Designing a nanobody against an integron gene cassette protein

The target was a bacterial integron gene cassette protein, possibly a single domain of it. Its binding site combined an acidic loop, strands bearing aromatic and polar side chains, a short helical segment and an accessible strand edge. The binder was a nanobody (VHH). All structures and binding outcomes were computed, and none was tested by experiment.

Target sequence: MKKRVESAIRLILENIGEGWFIILEEPDTEKFVQFAYDEDTGLIFDLPFQALDEDELVRARQVLGEAGVGDEVASIFDSPDGEAIGEQRSFNSMVGSDVEQAVDLVHRVFTYVYGFDDKTRFNVTISC

Starting nanobody: AVQLQASGGGFVQPGGSLRLSCAASGFTFSSYDMGWFRQAPGKEREFVSYISRKGRRTYYEDSVKGRFTISRDNSKNTVYLQMNSLRAEDTATYYCAALKDIPLGRLLVEYWGQGTQVTVSS

In silico complex, binder last:
Amino acid sequence: MKKRVESAIRLILENIGEGWFIILEEPDTEKFVQFAYDEDTGLIFDLPFQALDEDELVRARQVLGEAGVGDEVASIFDSPDGEAIGEQRSFNSMVGSDVEQAVDLVHRVFTYVYGFDDKTRFNVTISC
Amino acid sequence: AVQLQASGGGFVQPGGSLRLSCAASGFTFSSYDMGWFRQAPGKEREFVSYISRKGRRTYYEDSVKGRFTISRDNSKNTVYLQMNSLRAEDTATYYCAALKDIPLGRLLVEYWGQGTQVTVSS
């Protein structure tokens, strides 16, 4: 699993631009993790609460907490105005250029939160 | 033109139930995550519930967990909100919304529906 995830992240970093983000998703369950990309800071790991059911949320708090990743409040925005209109929560962490840590965080979620194994396939999508 | 038409609101006593529907047109419904929001008079609009494009993932604001259930039928371009064990604080105009993620894992409302009124009163 980790080698497939690392290959995906490295390949995408060759093509990613400012303000884009990477989504790694199992398409049948729609379970995912994602990274934002910022040219100044690099990768930012993100796992929003809407990706998780209740049991997964409990596991994510434990598994990501062991890696030093807590949750924080994120905003919901209105498209035309850009005005904040509510809140959601997410686990996020500045990973920067540390691809090994990016891979570790994805592996923690895929294996211990979602219960994926070495045979589980995932799609990689870039959103701009 | 994009339309999201919410319906099914009404008056109900505390402990009652309502089912909201939101019919979509003018866009590819199955390509969007969907949500429900609500706004009480004099208050800011707030998030209620979320459902992913295929309906595999759902998420609820803490105050409605266990009472409300979001669902969707992509063959009918419709999202639903089943509201059980209604309380006075659930009184609001309810809006459906088409959603997308934006950078840093935030959530963006791209299209709003017209609201439907829910009033929970003795």
């Amino acid at each position: 699993m980790k080698k497939r995830v690392e290959s995906a992240i490295r390949l995408i970093l060759e093509n990613i631009g400012e303000g884009w983000f990477i989504i790694l998703e199992e398409p049948d369950t729609e379970k995912f993790v994602q990274f934002a990309y910022d040219e100044d800071t690099g990768l930012i790991f993100d796992l929003p609460f809407q990706a998780l059911d209740e049991d997964e949320l409990v596991r994510a708090r434990q598994v990501l907490g062991e890696a030093g990743v807590g949750d924080e409040v994120a905003s919901i925005f209105d498209s035309p105005d850009g005005e904040a209109i509510g809140e959601q929560r997410s686990f996020n962490s500045m990973v920067g250029s540390d691809v090994e840590q990016a891979v570790d965080l994805v592996h923690r979620v895929f294996t211990y939160v979602y219960g994926f194994d070495d045979k589980t396939r995932f799609n990689v999508t870039i959103s701009c | 033109a994009v339309q999201l038409q919410a319906s099914g609101g009404g008056f109900v006593q505390p402990g009652g139930s309502l089912r909201l529907s939101c019919a979509a047109s003018g866009f590819t419904f199955s390509s969007y995550d969907m949500g429900w929001f609500r706004q009480a008079p004099g208050k800011e609009r707030e998030f209620v519930s979320y459902i992913s494009r295929k309906g595999r993932r759902t998420y609820y604001e803490d105050s409605v967990k266990g009472r409300f259930t979001i669902s969707r039928d992509n063959s009918k371009n419709t999202v639903y909100l089943q509201m059980n064990s209604l309380r006075a604080e659930d009184t609001a105009t309810y809006y459906c919304a088409a959603l997308k993620d934006i950078p840093l894992g935030r959530l963006l409302v791209e299209y709003w529906g017209q609201g439907t009124q829910v009033t929970v009163s003795s």

Numbering runs sequentially along each chain, without an antibody scheme, and residues belong to the binder unless assigned to the target. In the starting model, the CDR2 loop faced the acidic region around target E30, while CDR3 paired its backbone with the stretch from target S75 to S79. Each variant was compared with the reference, meaning the best design up to that point.

1. The replacement I102G, computed against the starting design, was negative for binding. In CDR3, I102 had only grazed target F21 and F77, yet the glycine variant could not be placed reliably on the target. Such light contacts did not explain the loss, although glycine may have made the loop too mobile in this sequence context. The starting design remained the reference.

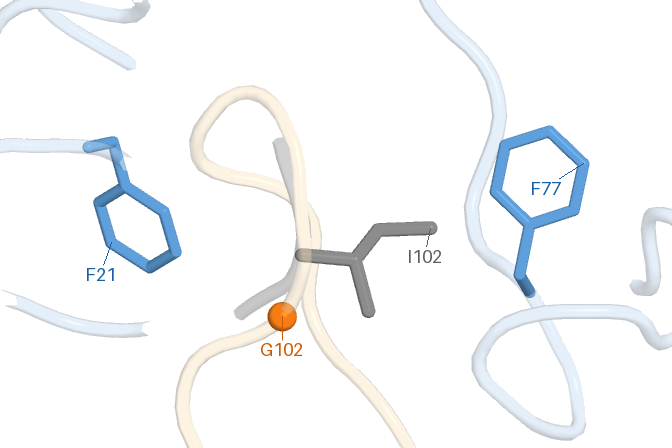
I102G is shown beside target F21 and F77, with the old side chain in gray, the new one in orange and target residues in blue. These views use one predicted model apiece and draw its polar contacts as dashes; the text goes by what most predictions agree on, which may be fewer bonds.

2. When edited by S52H+R53S, the binder was predicted to bind far less strongly. In CDR2, S52 had hydrogen-bonded to target E30, and R53 had formed salt bridges with target E25 and E30. The variant gave no dependable binding arrangement. Removing a positive charge from this acidic patch and crowding it with histidine were both plausible causes, but their effects could not be separated. Neither replacement was kept.

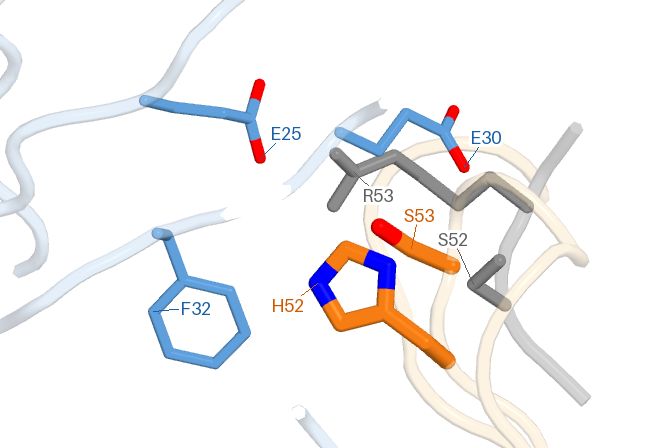
S52H+R53S is shown with target E25, E30 and F32.

3. Predicted binding with D101G+P103A worsened greatly. In CDR3, D101 had lightly touched target F21, F32 and Q50, while P103 had rested against target F21. The variant's position was too uncertain for new contacts to be assigned. Because proline restricts a backbone and glycine frees it, the pair may have cost the loop its shape. The reference was unchanged.

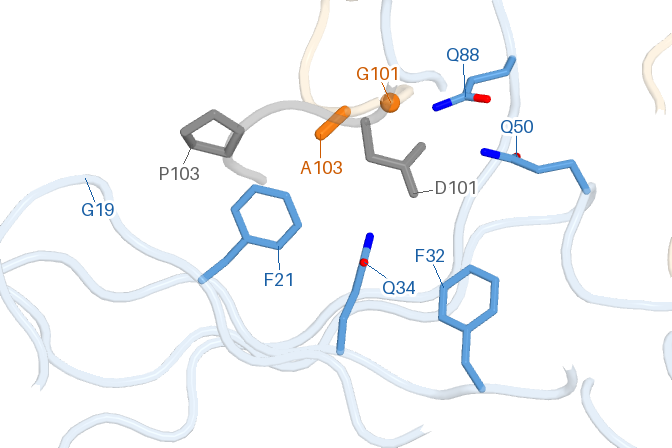
D101G+P103A is overlaid on the earlier design's pose, with target G19, F21, F32, Q34, Q50 and Q88.

4. As far as modelled binding went, Y50S was about neutral. The CDR2 tyrosine had packed against target Q50, which the shorter serine scarcely reached, and V109 lost its backbone hydrogen bond to target S79. The aromatic ring therefore appeared dispensable in this setting, but the replacement offered no gain and was not adopted.

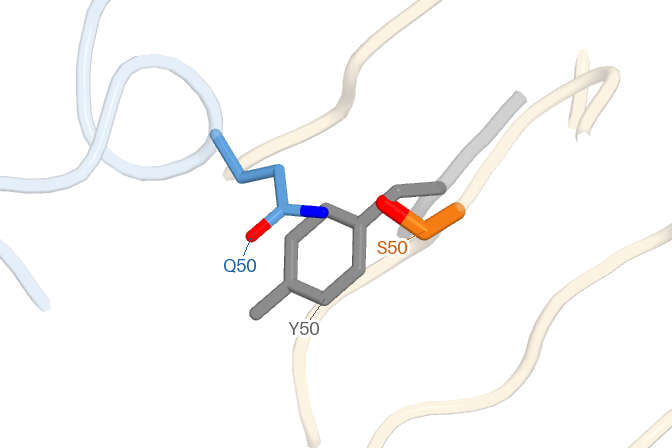
Y50S is shown beside target Q50.

5. Computed against the reference, R56W was strongly negative for binding. R56 of CDR2 had lain along target T29 and E30, hydrogen-bonding to the backbone of target D28 and, through its own backbone, to target E30. No reliable complex emerged with tryptophan. A rigid, uncharged ring probably suited this acidic loop poorly compared with a flexible, positive chain, and R56 was retained.

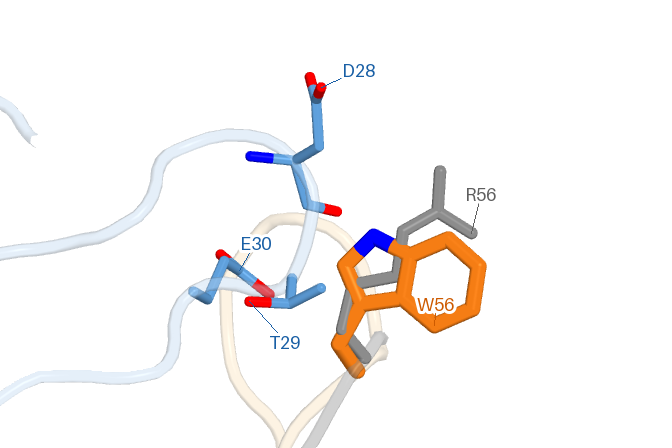
R56W is shown with target D28, T29 and E30.

6. With R56K+I102Y, the binder was expected to bind about as strongly as before. K56 lost the bond to the target D28 backbone but preserved the charge and the contacts with target T29 and E30, while Y102 packed against target F77. Elsewhere, G55 gained a backbone hydrogen bond to target E30, R106 met target A74, and V109 exchanged its bond to target S79 for packing against target D78. Lysine seemed a workable substitute for arginine, although the two replacements might have offset each other. Neither was carried forward.

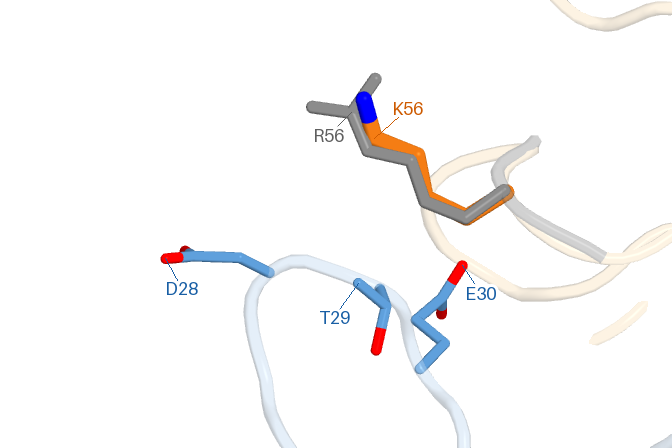
R56K is shown with target D28, T29 and E30.

7. Modelled binding with K54A+L108G worsened. K54 of CDR2 had hydrogen-bonded to the target P27 backbone and contacted target E30, while L108 of CDR3 had lain against target F77 and S79. The variant had no well-defined placement. Shortening both side chains presumably removed support at separate parts of the interface, so neither could be blamed alone. The reference stood.

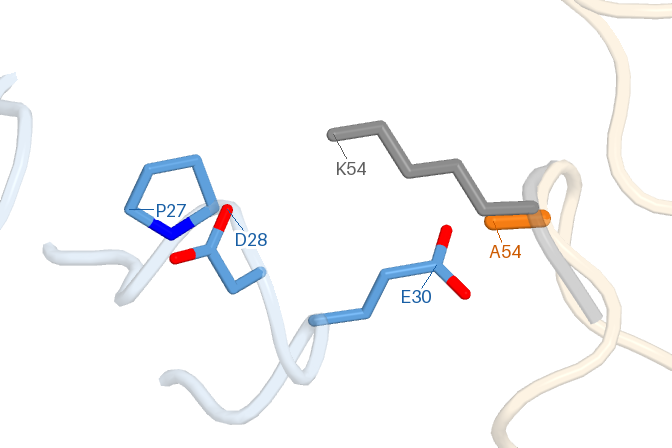
K54A is shown with target P27, D28 and E30.

8. For predicted binding, Y59F was essentially neutral. At this CDR2 position, phenylalanine packed against target F49 and Q50 as tyrosine had, suggesting that the hydroxyl contributed little. Farther away, V109 gained contact with target D78 and lost its bond to target S79, and framework W112 lost its hydrogen bond to target D78. The variant was set aside.

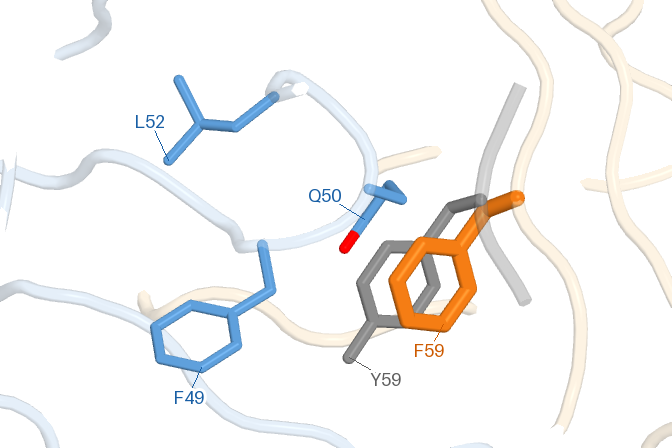
Y59F is shown with target F49, Q50 and L52.

9. R57N, computed against the reference, was strongly positive for binding. The CDR2 arginine had hydrogen-bonded to the backbones of target E30 and Q50 and packed against target E30, F32 and A51. Asparagine kept the target E30 backbone bond and the target A51 contact, and added a hydrogen bond and packing with target K31. A short, neutral amide could probably approach that lysine more comfortably than a long side chain of like charge. Although V109 lost its bond to target S79, this variant became the reference.

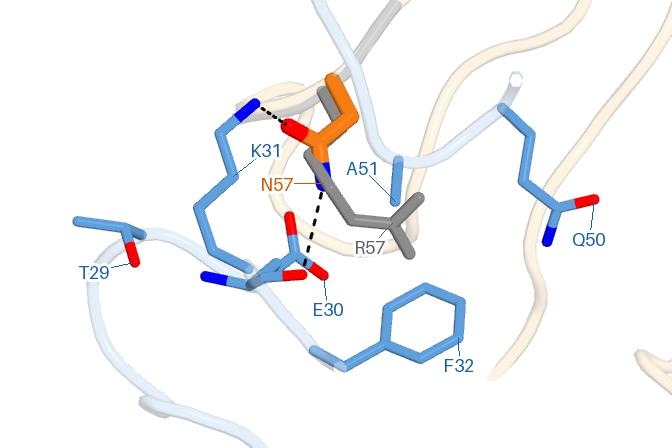
R57N is shown with target T29, E30, K31, F32, Q50 and A51.

10. Edited by D101L, the new reference was predicted to bind less strongly. With N57 present, D101 had hydrogen-bonded to target Q34. Leucine packed against target F32 instead, and L107 lost its backbone pairing with target S75. The added hydrophobic contact apparently did not repay the lost hydrogen bonds, which suggested that this position suited a polar side chain. The replacement was dropped.

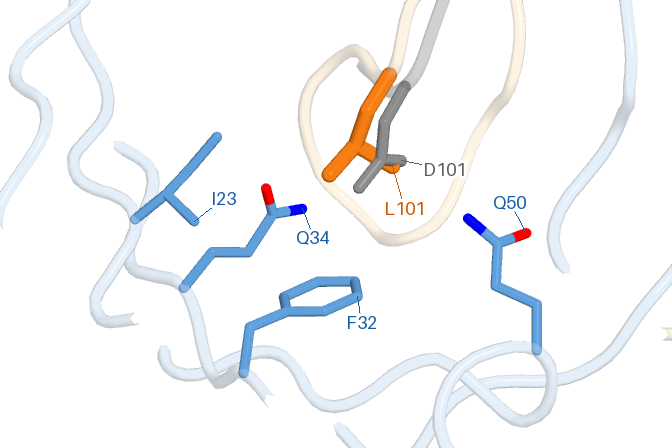
D101L is shown with target I23, F32, Q34 and Q50.

11. Predicted binding with Y59L improved. In the reference, Y59 had packed against target F49, Q50 and Q88, whereas leucine retained only the contact with target Q88. The contacts alone did not explain the gain, though a smaller hydrophobic side chain may have let the surrounding surfaces fit together more easily. Y59L was carried forward with R57N.

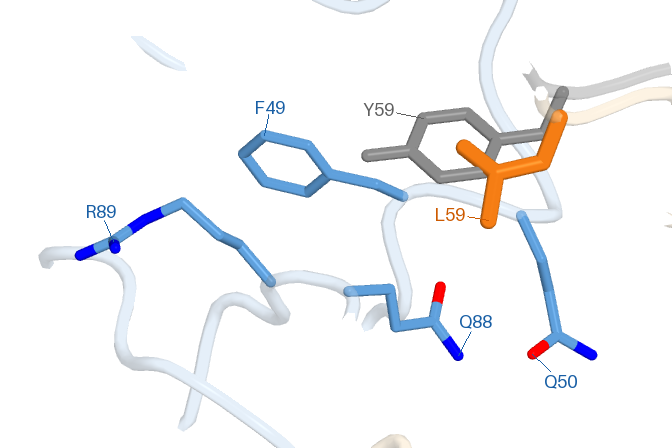
Y59L is shown with target F49, Q50, Q88 and R89.

12. As far as computed binding went, L59G was highly detrimental. Glycine removed the side chain that had rested on target Q88, and the binder could no longer be positioned with confidence. Taken with the tyrosine, phenylalanine and leucine results, this implied that position 59 needed some hydrophobic bulk, whether for contact or to steady the binder's own backbone. Leucine stayed.

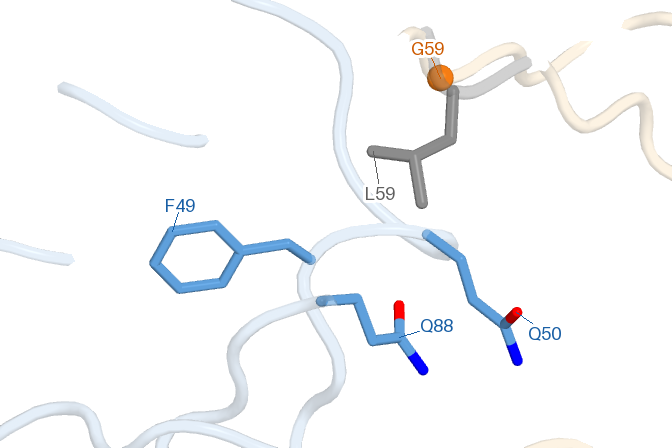
L59G is shown with target F49, Q50 and Q88.

13. Computed against the reference, R106K was roughly flat for binding. The CDR3 arginine had packed against target S75 and F77, and lysine kept the latter contact. Both residues have a long aliphatic stem that can lie against an aromatic ring, which may have mattered more than the shape of the charged tip. The reference kept R106.

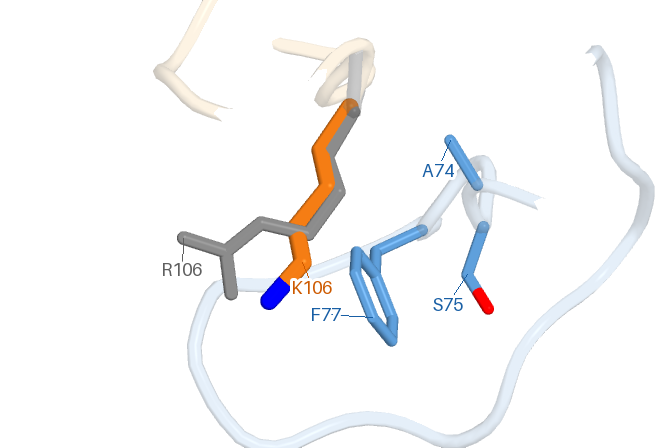
R106K is shown with target A74, S75 and F77.

14. With Y50F+N57Q, the binder was expected to bind less strongly. F50 still packed against target Q50 but lacked the hydrogen bond that Y50 made to it in this reference. Q57 bonded to the backbone of target T29 instead of E30 and lost the bond to target K31, while packing against target E30 and A51. In addition, R106 gained contact with target A74 and P103 lost contact with target A36. The earlier tolerance of Y50S hinted that the longer amide fitted poorly, but neither replacement was tested alone. Both were discarded.

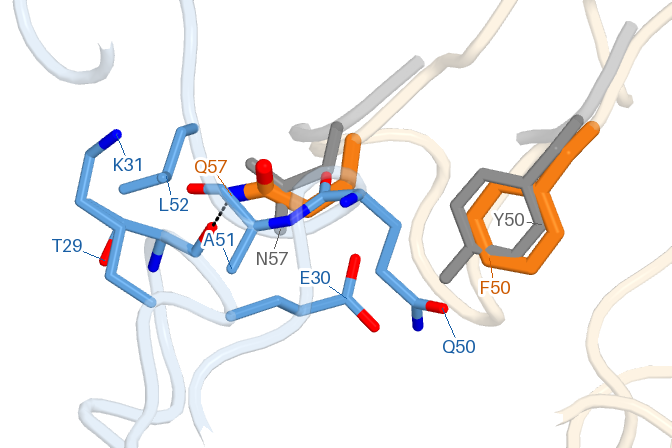
Y50F+N57Q is shown with target T29, E30, K31, Q50, A51 and L52.

15. Modelled binding with D101T+I102G improved. In the reference, D101 had only brushed target F21 and Q50, as had I102 with target F21, Q34 and F77. T101 now hydrogen-bonded to target Q50, and the G102 backbone to target Q34. N57 also gained a bond to the target T29 backbone, while P103 lost contact with target A36 and L108 with target S79. Since I102G alone had been unfavorable in the starting design, its effect probably depended on the adjacent threonine or the earlier CDR2 replacements. The pair was kept.

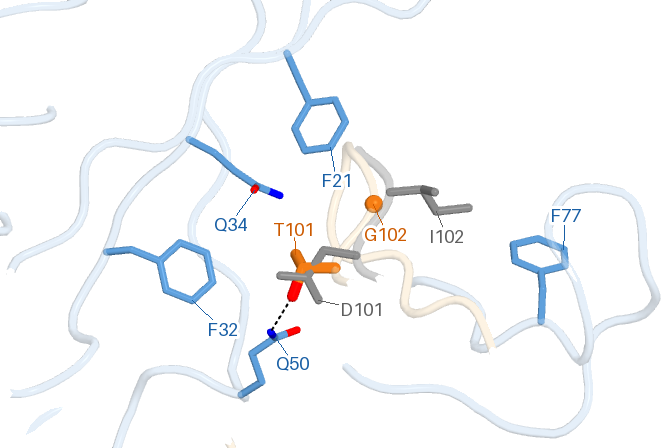
D101T+I102G is shown with target F21, F32, Q34, Q50 and F77.

The best design overall carried R57N+Y59L+D101T+I102G. It was predicted to bind far better than the starting nanobody, and its interface was modelled with confidence.

Final nanobody: AVQLQASGGGFVQPGGSLRLSCAASGFTFSSYDMGWFRQAPGKEREFVSYISRKGRNTLYEDSVKGRFTISRDNSKNTVYLQMNSLRAEDTATYYCAALKTGPLGRLLVEYWGQGTQVTVSS

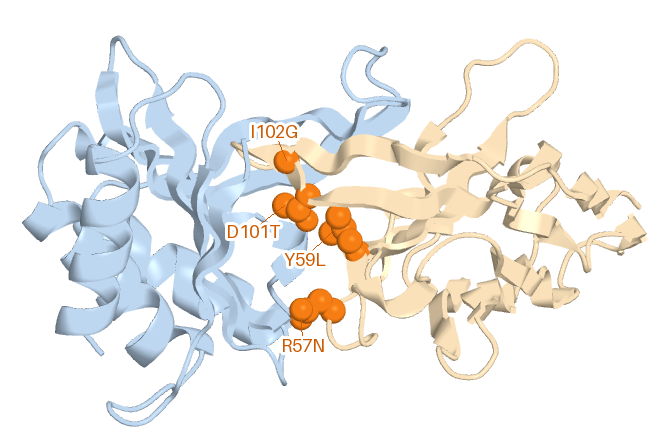
The whole final complex is shown with the target in pale blue, the binder in pale orange and the side chains that differ from the start as orange spheres.

Against this target, the predictions favored a polar, positively charged CDR2 at the acidic patch. A small hydrogen-bonding residue at 52 and basic side chains at 53, 54 and 56 engaged target E25, D28 and E30, while a short, neutral amide at 57 suited target K31. Position 59 did best with a medium-sized hydrophobic side chain against target Q88. In CDR3, the predictions favored threonine at 101 together with glycine at 102, reaching target Q50 and Q34. Nonpolar P103, L104, L107 and L108 covered target F21, A36, I44, I76 and F77, supported by backbone hydrogen bonds from G105, L107 and V109 and by framework F37, F47 and W112, though most of these were never varied. The predictions argued against tryptophan at 56, glycine at 59, leucine at 101 and glycine at 102 without its accompanying changes. They also disfavored the paired replacements that stripped basic side chains from CDR2, lengthened the amide at 57 or removed the CDR3 proline.